Q: How does a small protein grip a surface where greasy rings lie among amides, charges and exposed backbone, all with different chemical needs? The target is a thioredoxin-like fold domain-containing protein from Geomicrobium, and the binder is a 91-residue helical minibinder.

Target: MIAELSEQQFNEYERGYVLVVSPFCYTCQIAERFVYEASKVCGIEGSVYKINLQLTKHVAEKEQIMSVPTLLYKDGEHRERLVTMKSVLNVVHWMSAREEEH

Starting binder: NSEEAKREFAAQNEMGDVLRERVEKLVKEKPNLSDEEYLKELKKIIKEIWKKLSKKYPYELKEAMKKDEARLESVAQFGLELVKRVLAENQ

A model of the two together, with the target as the first chain:
Amino acid sequence: MIAELSEQQFNEYERGYVLVVSPFCYTCQIAERFVYEASKVCGIEGSVYKINLQLTKHVAEKEQIMSVPTLLYKDGEHRERLVTMKSVLNVVHWMSAREEEH
Amino acid sequence: NSEEAKREFAAQNEMGDVLRERVEKLVKEKPNLSDEEYLKELKKIIKEIWKKLSKKYPYELKEAMKKDEARLESVAQFGLELVKRVLAENQ
């Protein structure tokens, strides 16, 4: 499935996707499946990770995470996020847009 | 929906805070349990937390209150990770 990052690893992760989840989140397992399958379709499995918000509270505050699941795209200081993951295709479209050069 | 999502998020964070508190107490009282024994204790604790918080947040935790064995096991594994962190801090 998707590998989990520590807070330090999140801070060092420069470019890619991080799915923000919580162990108490009833939709997070479904979202993880969507994100995992979408990453395979997009050919970017190695650029997708997750963090457990209950173990990384400082990240939640710094990144202003207000809900879970949240799919975060990082590129240096640049941030984009997807908070509604309705389907694998929905996530594929979102990831593909980030992967395009422009 | 956005407002509802924020309240659900806050309620889930309270569940995390309560579980941490109970884990610290469990480790203090029973510091030498095996992983299997900790998981049994954690499942009891999690059920108590769910029962208590379902009365406080029946609206905000509607889906989270749907108990099943897989969900209970998943939260218990998170609890075990907290146990291990507390044990490491006590070293």

A: It has to cover nonpolar surface without leaving buried polar groups unpaired. Every structure and change in binding discussed here is predicted, not measured.

Q: Round 1 is Lys6Trp + Phe9Glu + Phe78Leu. In helix 1, Lys6 grazes target Met66, and Phe9 nestles against target Leu53 and Ile65 through Val68. In helix 4, Phe78 covers target Pro23, Phe24, Gln54 and Leu55. Does the predicted hold change?

A: Yes, it is far poorer, with no reliable bound arrangement. Putting a charge in Phe9's largely nonpolar site is a plausible cause, though the mutations cannot be separated.

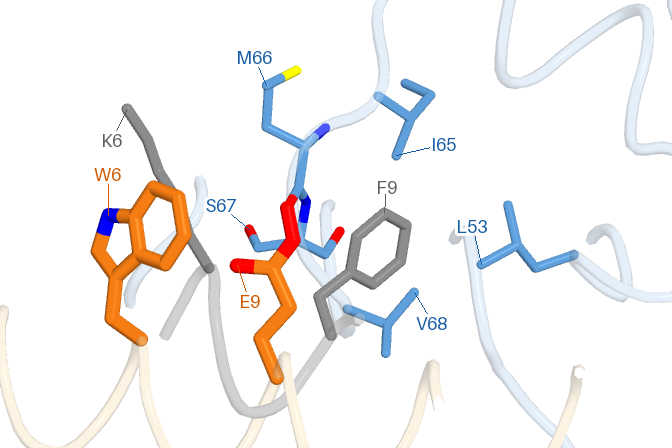
Phe9Glu and Lys6Trp beside target Leu53 and Ile65 through Val68, with old side chains gray, new ones orange and target residues blue. Dashes in these pictures mark polar contacts in a single prediction; the text counts only contacts that most of the models share.

Q: Round 2 tries Lys66Leu + Phe78Tyr on the starting design. Lys66, in helix 3, has no lasting contact; Phe78 covers that patch around target Pro23. True or false: predicted binding is less tight.

A: False; it is roughly equal, so the starting design stays. Tyr78 touches the same residues, suggesting its hydroxyl adds little.

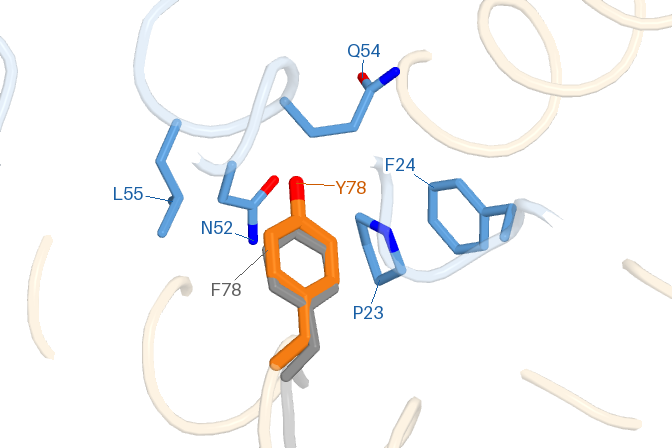
Phe78Tyr beside target Pro23, Phe24, Asn52, Gln54 and Leu55.

Q: Round 3 is Met15Ile + Glu81Pro. Met15, in helix 1, touches target Phe24; Glu81, in helix 4, touches target Leu55. Favourable or unfavourable?

A: Unfavourable, the prediction says. Ile15 still meets target Phe24, but Pro81 only brushes target Leu55, and proline may distort the helix.

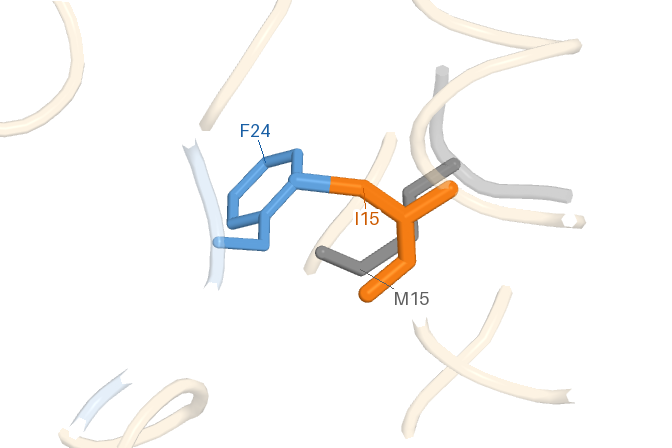
Met15Ile beside target Phe24.

Q: Round 4 is Val75Ile + Phe78Asn, both in helix 4. Val75 touches target Phe24, as does Phe78 within its wider patch. How is recognition altered?

A: Predicted recognition improves greatly, making this the best design so far. Ile75 stays against target Phe24, while Asn78 touches target Pro23 and hydrogen-bonds to target Asn52 and Gln54. A small amide may suit these polar neighbours better than a ring, though the larger Ile75 could also contribute.

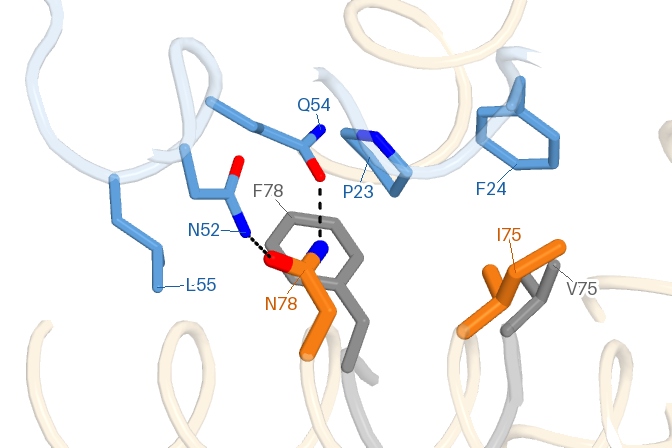
Phe78Asn and Val75Ile beside target Pro23, Phe24, Asn52 and Gln54.

Q: Round 5 adds Met15Gln + Arg20Lys + Leu61Ile. Met15 touches target Phe24, Arg20 in helix 1 hydrogen-bonds to target Gln54's backbone, and loop residue Leu61 has no regular partner. Weaker or stronger?

A: Stronger, as modelled, and all three carry forward. Gln15 keeps target Phe24, and Lys20 lies against target Gln54 and Leu55. The binder shifts, and its Asn13 and Asp17 gain hydrogen bonds to target Gln54, which may explain the improvement.

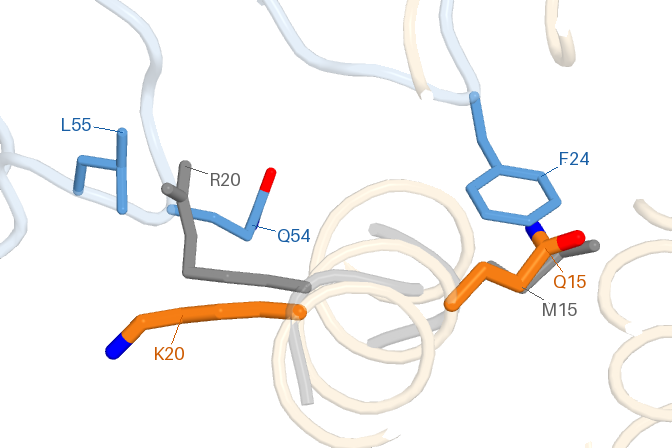
Arg20Lys and Met15Gln beside target Phe24, Gln54 and Leu55, with the old binder overlaid on the new pose.

Q: Round 6 is Phe9Tyr + Ile49Val + Arg85Lys. Phe9 occupies its site by target Leu53, and Ile49 in helix 2 touches target Phe24. Arg85 in helix 4 meets target Leu55 and salt-bridges target Glu4. Does the binder hold on differently?

A: Not really; the prediction is about the same, and nothing is kept. These conservative replacements preserve most contacts, and Tyr9's new hydrogen bond to target Ile65's backbone brings no evident net gain.

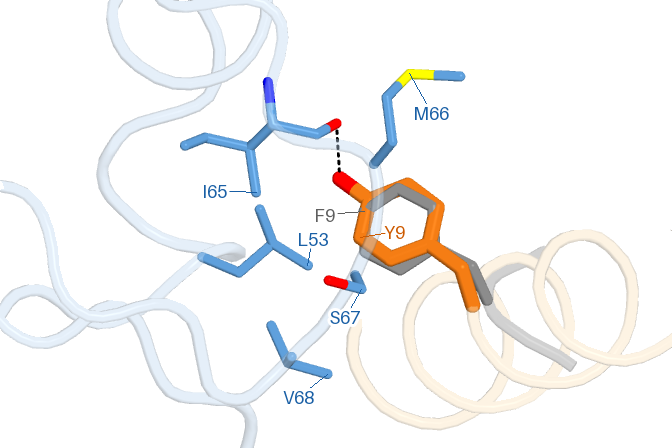
Phe9Tyr beside target Leu53 and Ile65 through Val68.

Q: Round 7 is Gln15Phe + Gly16Asp + Asn78Phe. Gln15 touches target Phe24, Gly16 skims target Phe24 and Gln54, and Asn78 now hydrogen-bonds to the target's Gln29 and Pro23 backbone. True or false: predicted binding is less tight.

A: True, by a wide margin, and no dependable pose emerges. Enlarging all three side chains may crowd the interface, and phenylalanine cannot make Asn78's hydrogen bonds.

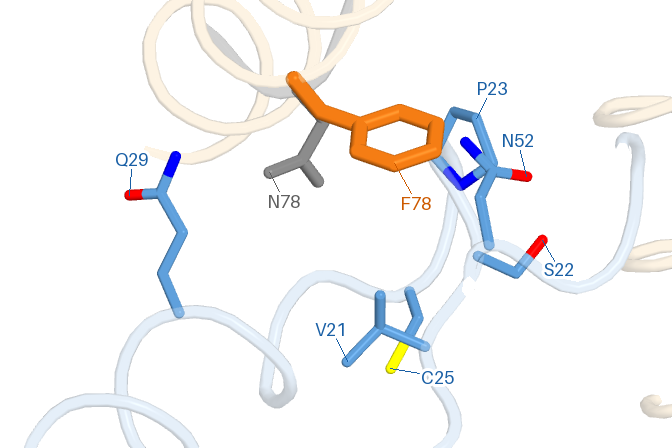
Asn78Phe overlaid on the earlier pose, beside target Pro23, Cys25, Gln29 and Asn52.

Q: Round 8 is Gly16Asp + Asp17Glu, in helix 1. Gly16 skims target Phe24 and Gln54; Asp17 hydrogen-bonds to target Gln54 and salt-bridges target Lys57. Favourable or unfavourable?

A: Strongly unfavourable in the prediction. Asp16 gains hydrogen bonds to the target's Ser22 and Phe24 backbone, but Glu17 scarcely reaches its partners, and binder Asn13 loses its bonds to target Gln54. The new contacts seem to come at the expense of a better network.

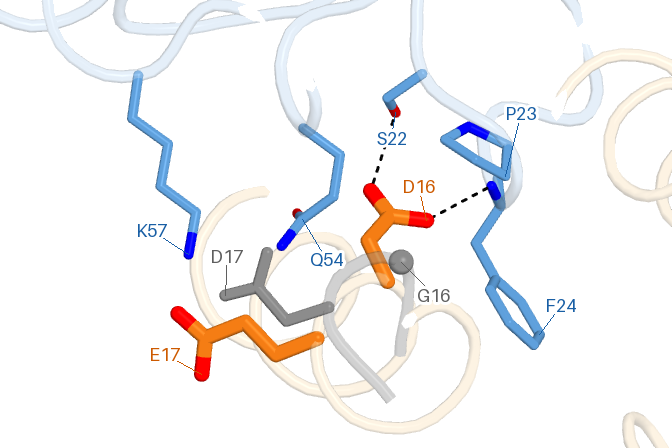
Gly16Asp and Asp17Glu beside target Ser22, Phe24, Gln54 and Lys57.

Q: Round 9 is Lys52Glu + Met65Gln, in helices 2 and 3. Neither residue consistently touches the target. What happens to recognition?

A: It is predicted to improve, and this becomes the best design so far. Neither new residue makes lasting contact, so the contacts do not explain the gain.

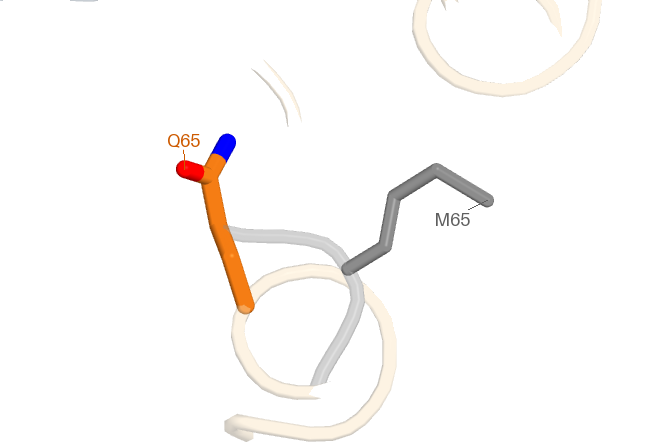
Met65Gln, with no target residue near enough to draw.

Q: Round 10 is Gln12Trp + Gln77Pro. Gln12, in helix 1, rests on target Cys25; Gln77, in helix 4, grazes target Gln29. Weaker or stronger?

A: Much weaker, as computed, with no trustworthy placement. Tryptophan may be too bulky here, proline may disrupt helix 4, or both.

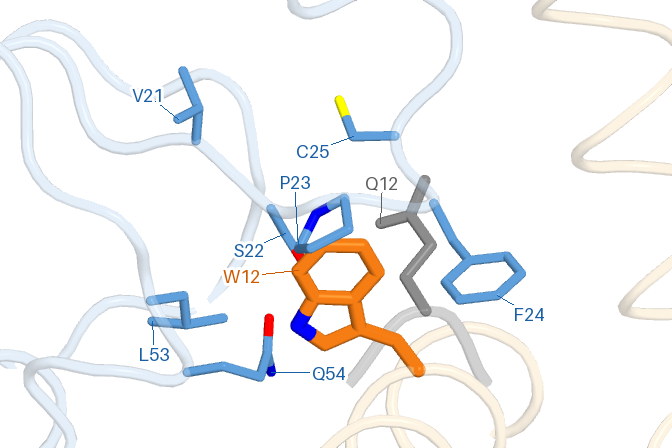
Gln12Trp overlaid on the earlier pose, beside target Phe24, Cys25, Leu53 and Gln54.

Q: Round 11 is Phe9Met + Ile75Gln. Phe9 meets target Leu53 and Ile65 through Val68, while Ile75 meets target Phe24. Does the grip change?

A: Yes, the predicted grip loosens sharply. Met9 misses target Ile65, Gln75 still touches target Phe24, and several contacts with target Gln54 vanish. Either losing the ring or placing an amide against a greasy surface could be responsible.

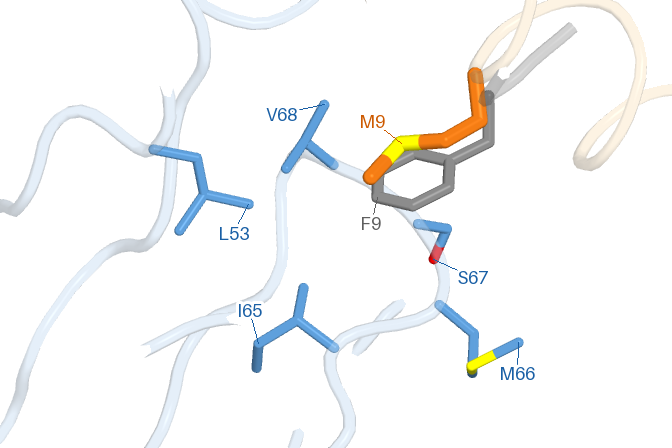
Phe9Met beside target Leu53 and Ile65 through Val68.

Q: Round 12 is Asp17Glu + Glu81Trp. Asp17 pairs with target Gln54 and Lys57; Glu81 now salt-bridges target Lys50, near the like-charged target Glu4. True or false: predicted binding is less tight.

A: True, far less. Glu17 keeps both partners, and Trp81 hydrogen-bonds to target Glu4, but the bridge to target Lys50 goes, along with hydrogen bonds to target Gln29. Those losses may outweigh any relief from charge repulsion.

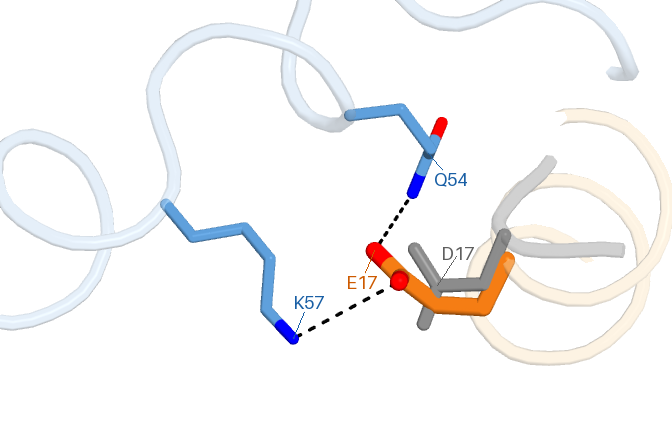
Asp17Glu beside target Gln54 and Lys57.

Q: Round 13 is Phe9Tyr + Gln77Asn. Phe9 sits in its site by target Leu53, and Gln77 brushes target Gln29. Favourable or unfavourable?

A: Neither; the prediction looks neutral, and the pair is dropped. Tyr9 again hydrogen-bonds to target Ile65's backbone, while Asn77 has no stable contact. The site appears to accept either ring.

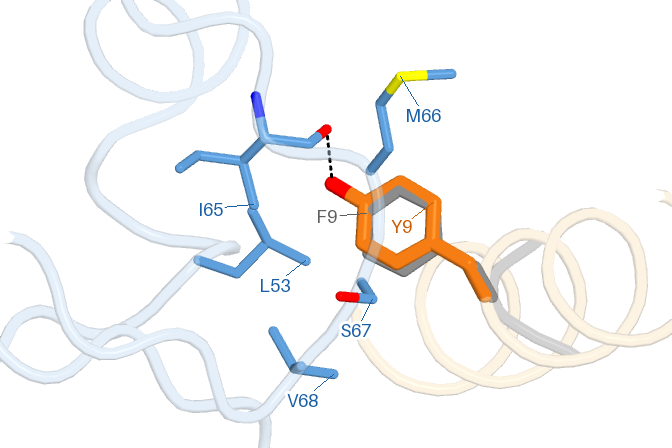
Phe9Tyr among target Leu53, Ile65, Met66, Ser67 and Val68.

Q: Round 14 is Leu19Ile + Ile46Met + Arg85Gln. Leu19 in helix 1 touches target Pro23 and Phe24, Ile46 in helix 2 touches target Phe24, and Arg85 engages target Glu4 and Leu55. How does recognition respond?

A: Predicted recognition worsens greatly. Ile19 and Met46 still meet target Phe24, but binder Gln15 and Ile49 lose it. Gln85 hydrogen-bonds to target Glu4 without a salt bridge. Both the altered packing and the missing charge may matter.

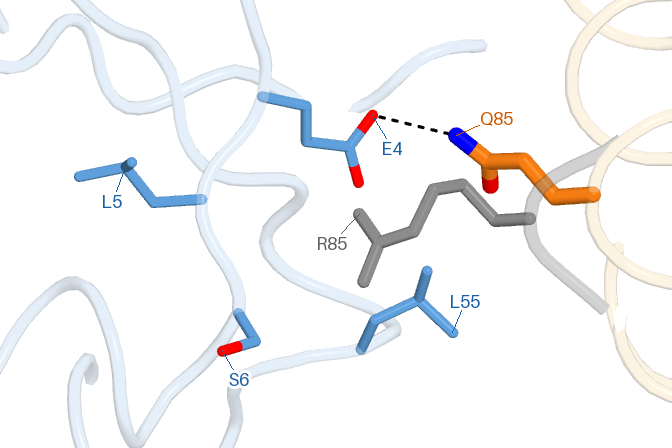
Arg85Gln beside target Glu4, Leu5, Ser6 and Leu55.

Q: Round 15 is Ile49Arg + Arg71Lys. Ile49 touches target Phe24; Arg71, in helix 4, lies against target Tyr26. Weaker or stronger?

A: Far weaker, as modelled. Lys71 keeps target Tyr26, but Arg49 and binder Trp50 lose target Phe24. A charged side chain probably fits poorly in the nonpolar pocket around that ring.

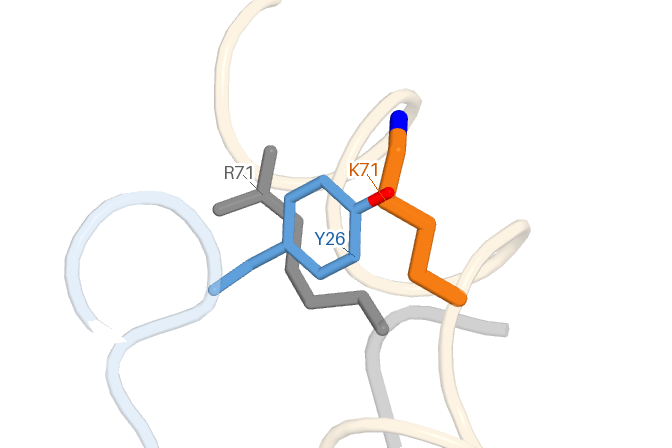
Arg71Lys beside target Tyr26.

Q: Round 16 is Phe9Gln + Asn13Trp + Asn78Asp. Phe9 fills its usual site, Asn13 in helix 1 hydrogen-bonds to target Gln54 and Lys57, and Asn78 to the target's Gln29 and Pro23 backbone. Is the hold any different?

A: Yes, it is predicted to weaken. Gln9 makes no lasting contact, Trp13 hydrogen-bonds to target Gln54 only through its own backbone, and Asp78 bonds to target Asn52 but sits near negative target Glu4. Lost packing and charge repulsion are both plausible costs.

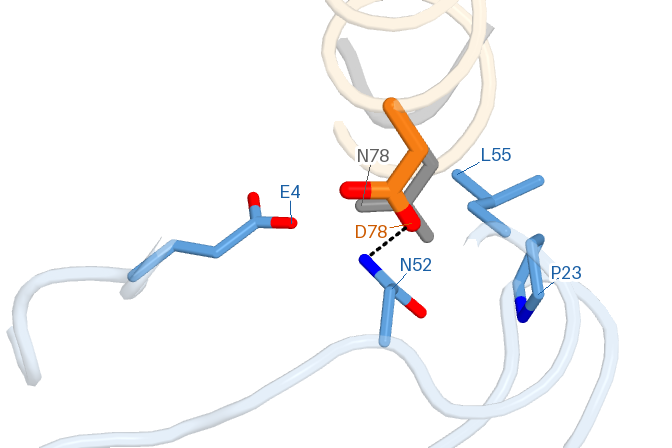
Asn78Asp beside target Glu4, Pro23, Asn52 and Leu55, with the old binder overlaid on the new pose.

Q: Which design comes out best overall?

A: The one from round 9, carrying Met15Gln + Arg20Lys + Lys52Glu + Leu61Ile + Met65Gln + Val75Ile + Phe78Asn. It is predicted to bind far better than the start, with a confidently modelled interface.

Final binder: NSEEAKREFAAQNEQGDVLKERVEKLVKEKPNLSDEEYLKELKKIIKEIWKELSKKYPYEIKEAQKKDEARLESIAQNGLELVKRVLAENQ

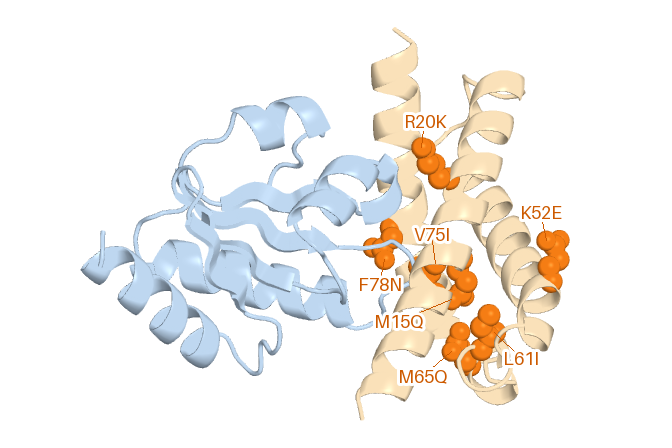
The final complex, with the target pale blue, the binder pale orange and side chains that differ from the start as orange spheres.

Q: So what does this target want from a binder?

A: The mutations come in groups, so single-position preferences are inferences. The predictions favour an aromatic ring at binder position 9, phenylalanine or tyrosine, against target Leu53 and the loop around Met66. They also favour a largely nonpolar pocket for target Phe24, built from binder Leu19, Ile46, Ile49, Trp50 and Ile75, with Gln15 alongside.

Around these, they favour well-placed polar groups: a small neutral amide at binder position 78, binder Asn13 and Asp17 facing target Gln54 and Lys57, an acid at binder position 81 for target Lys50, and arginine or lysine at binder position 85 for target Glu4.

They disfavour variants that remove the binder's ring at position 9, put charge into the pocket, replace Gly16 with aspartate, lengthen Asp17, crowd positions 12, 13 or 15 with rings, or place proline in helix 4.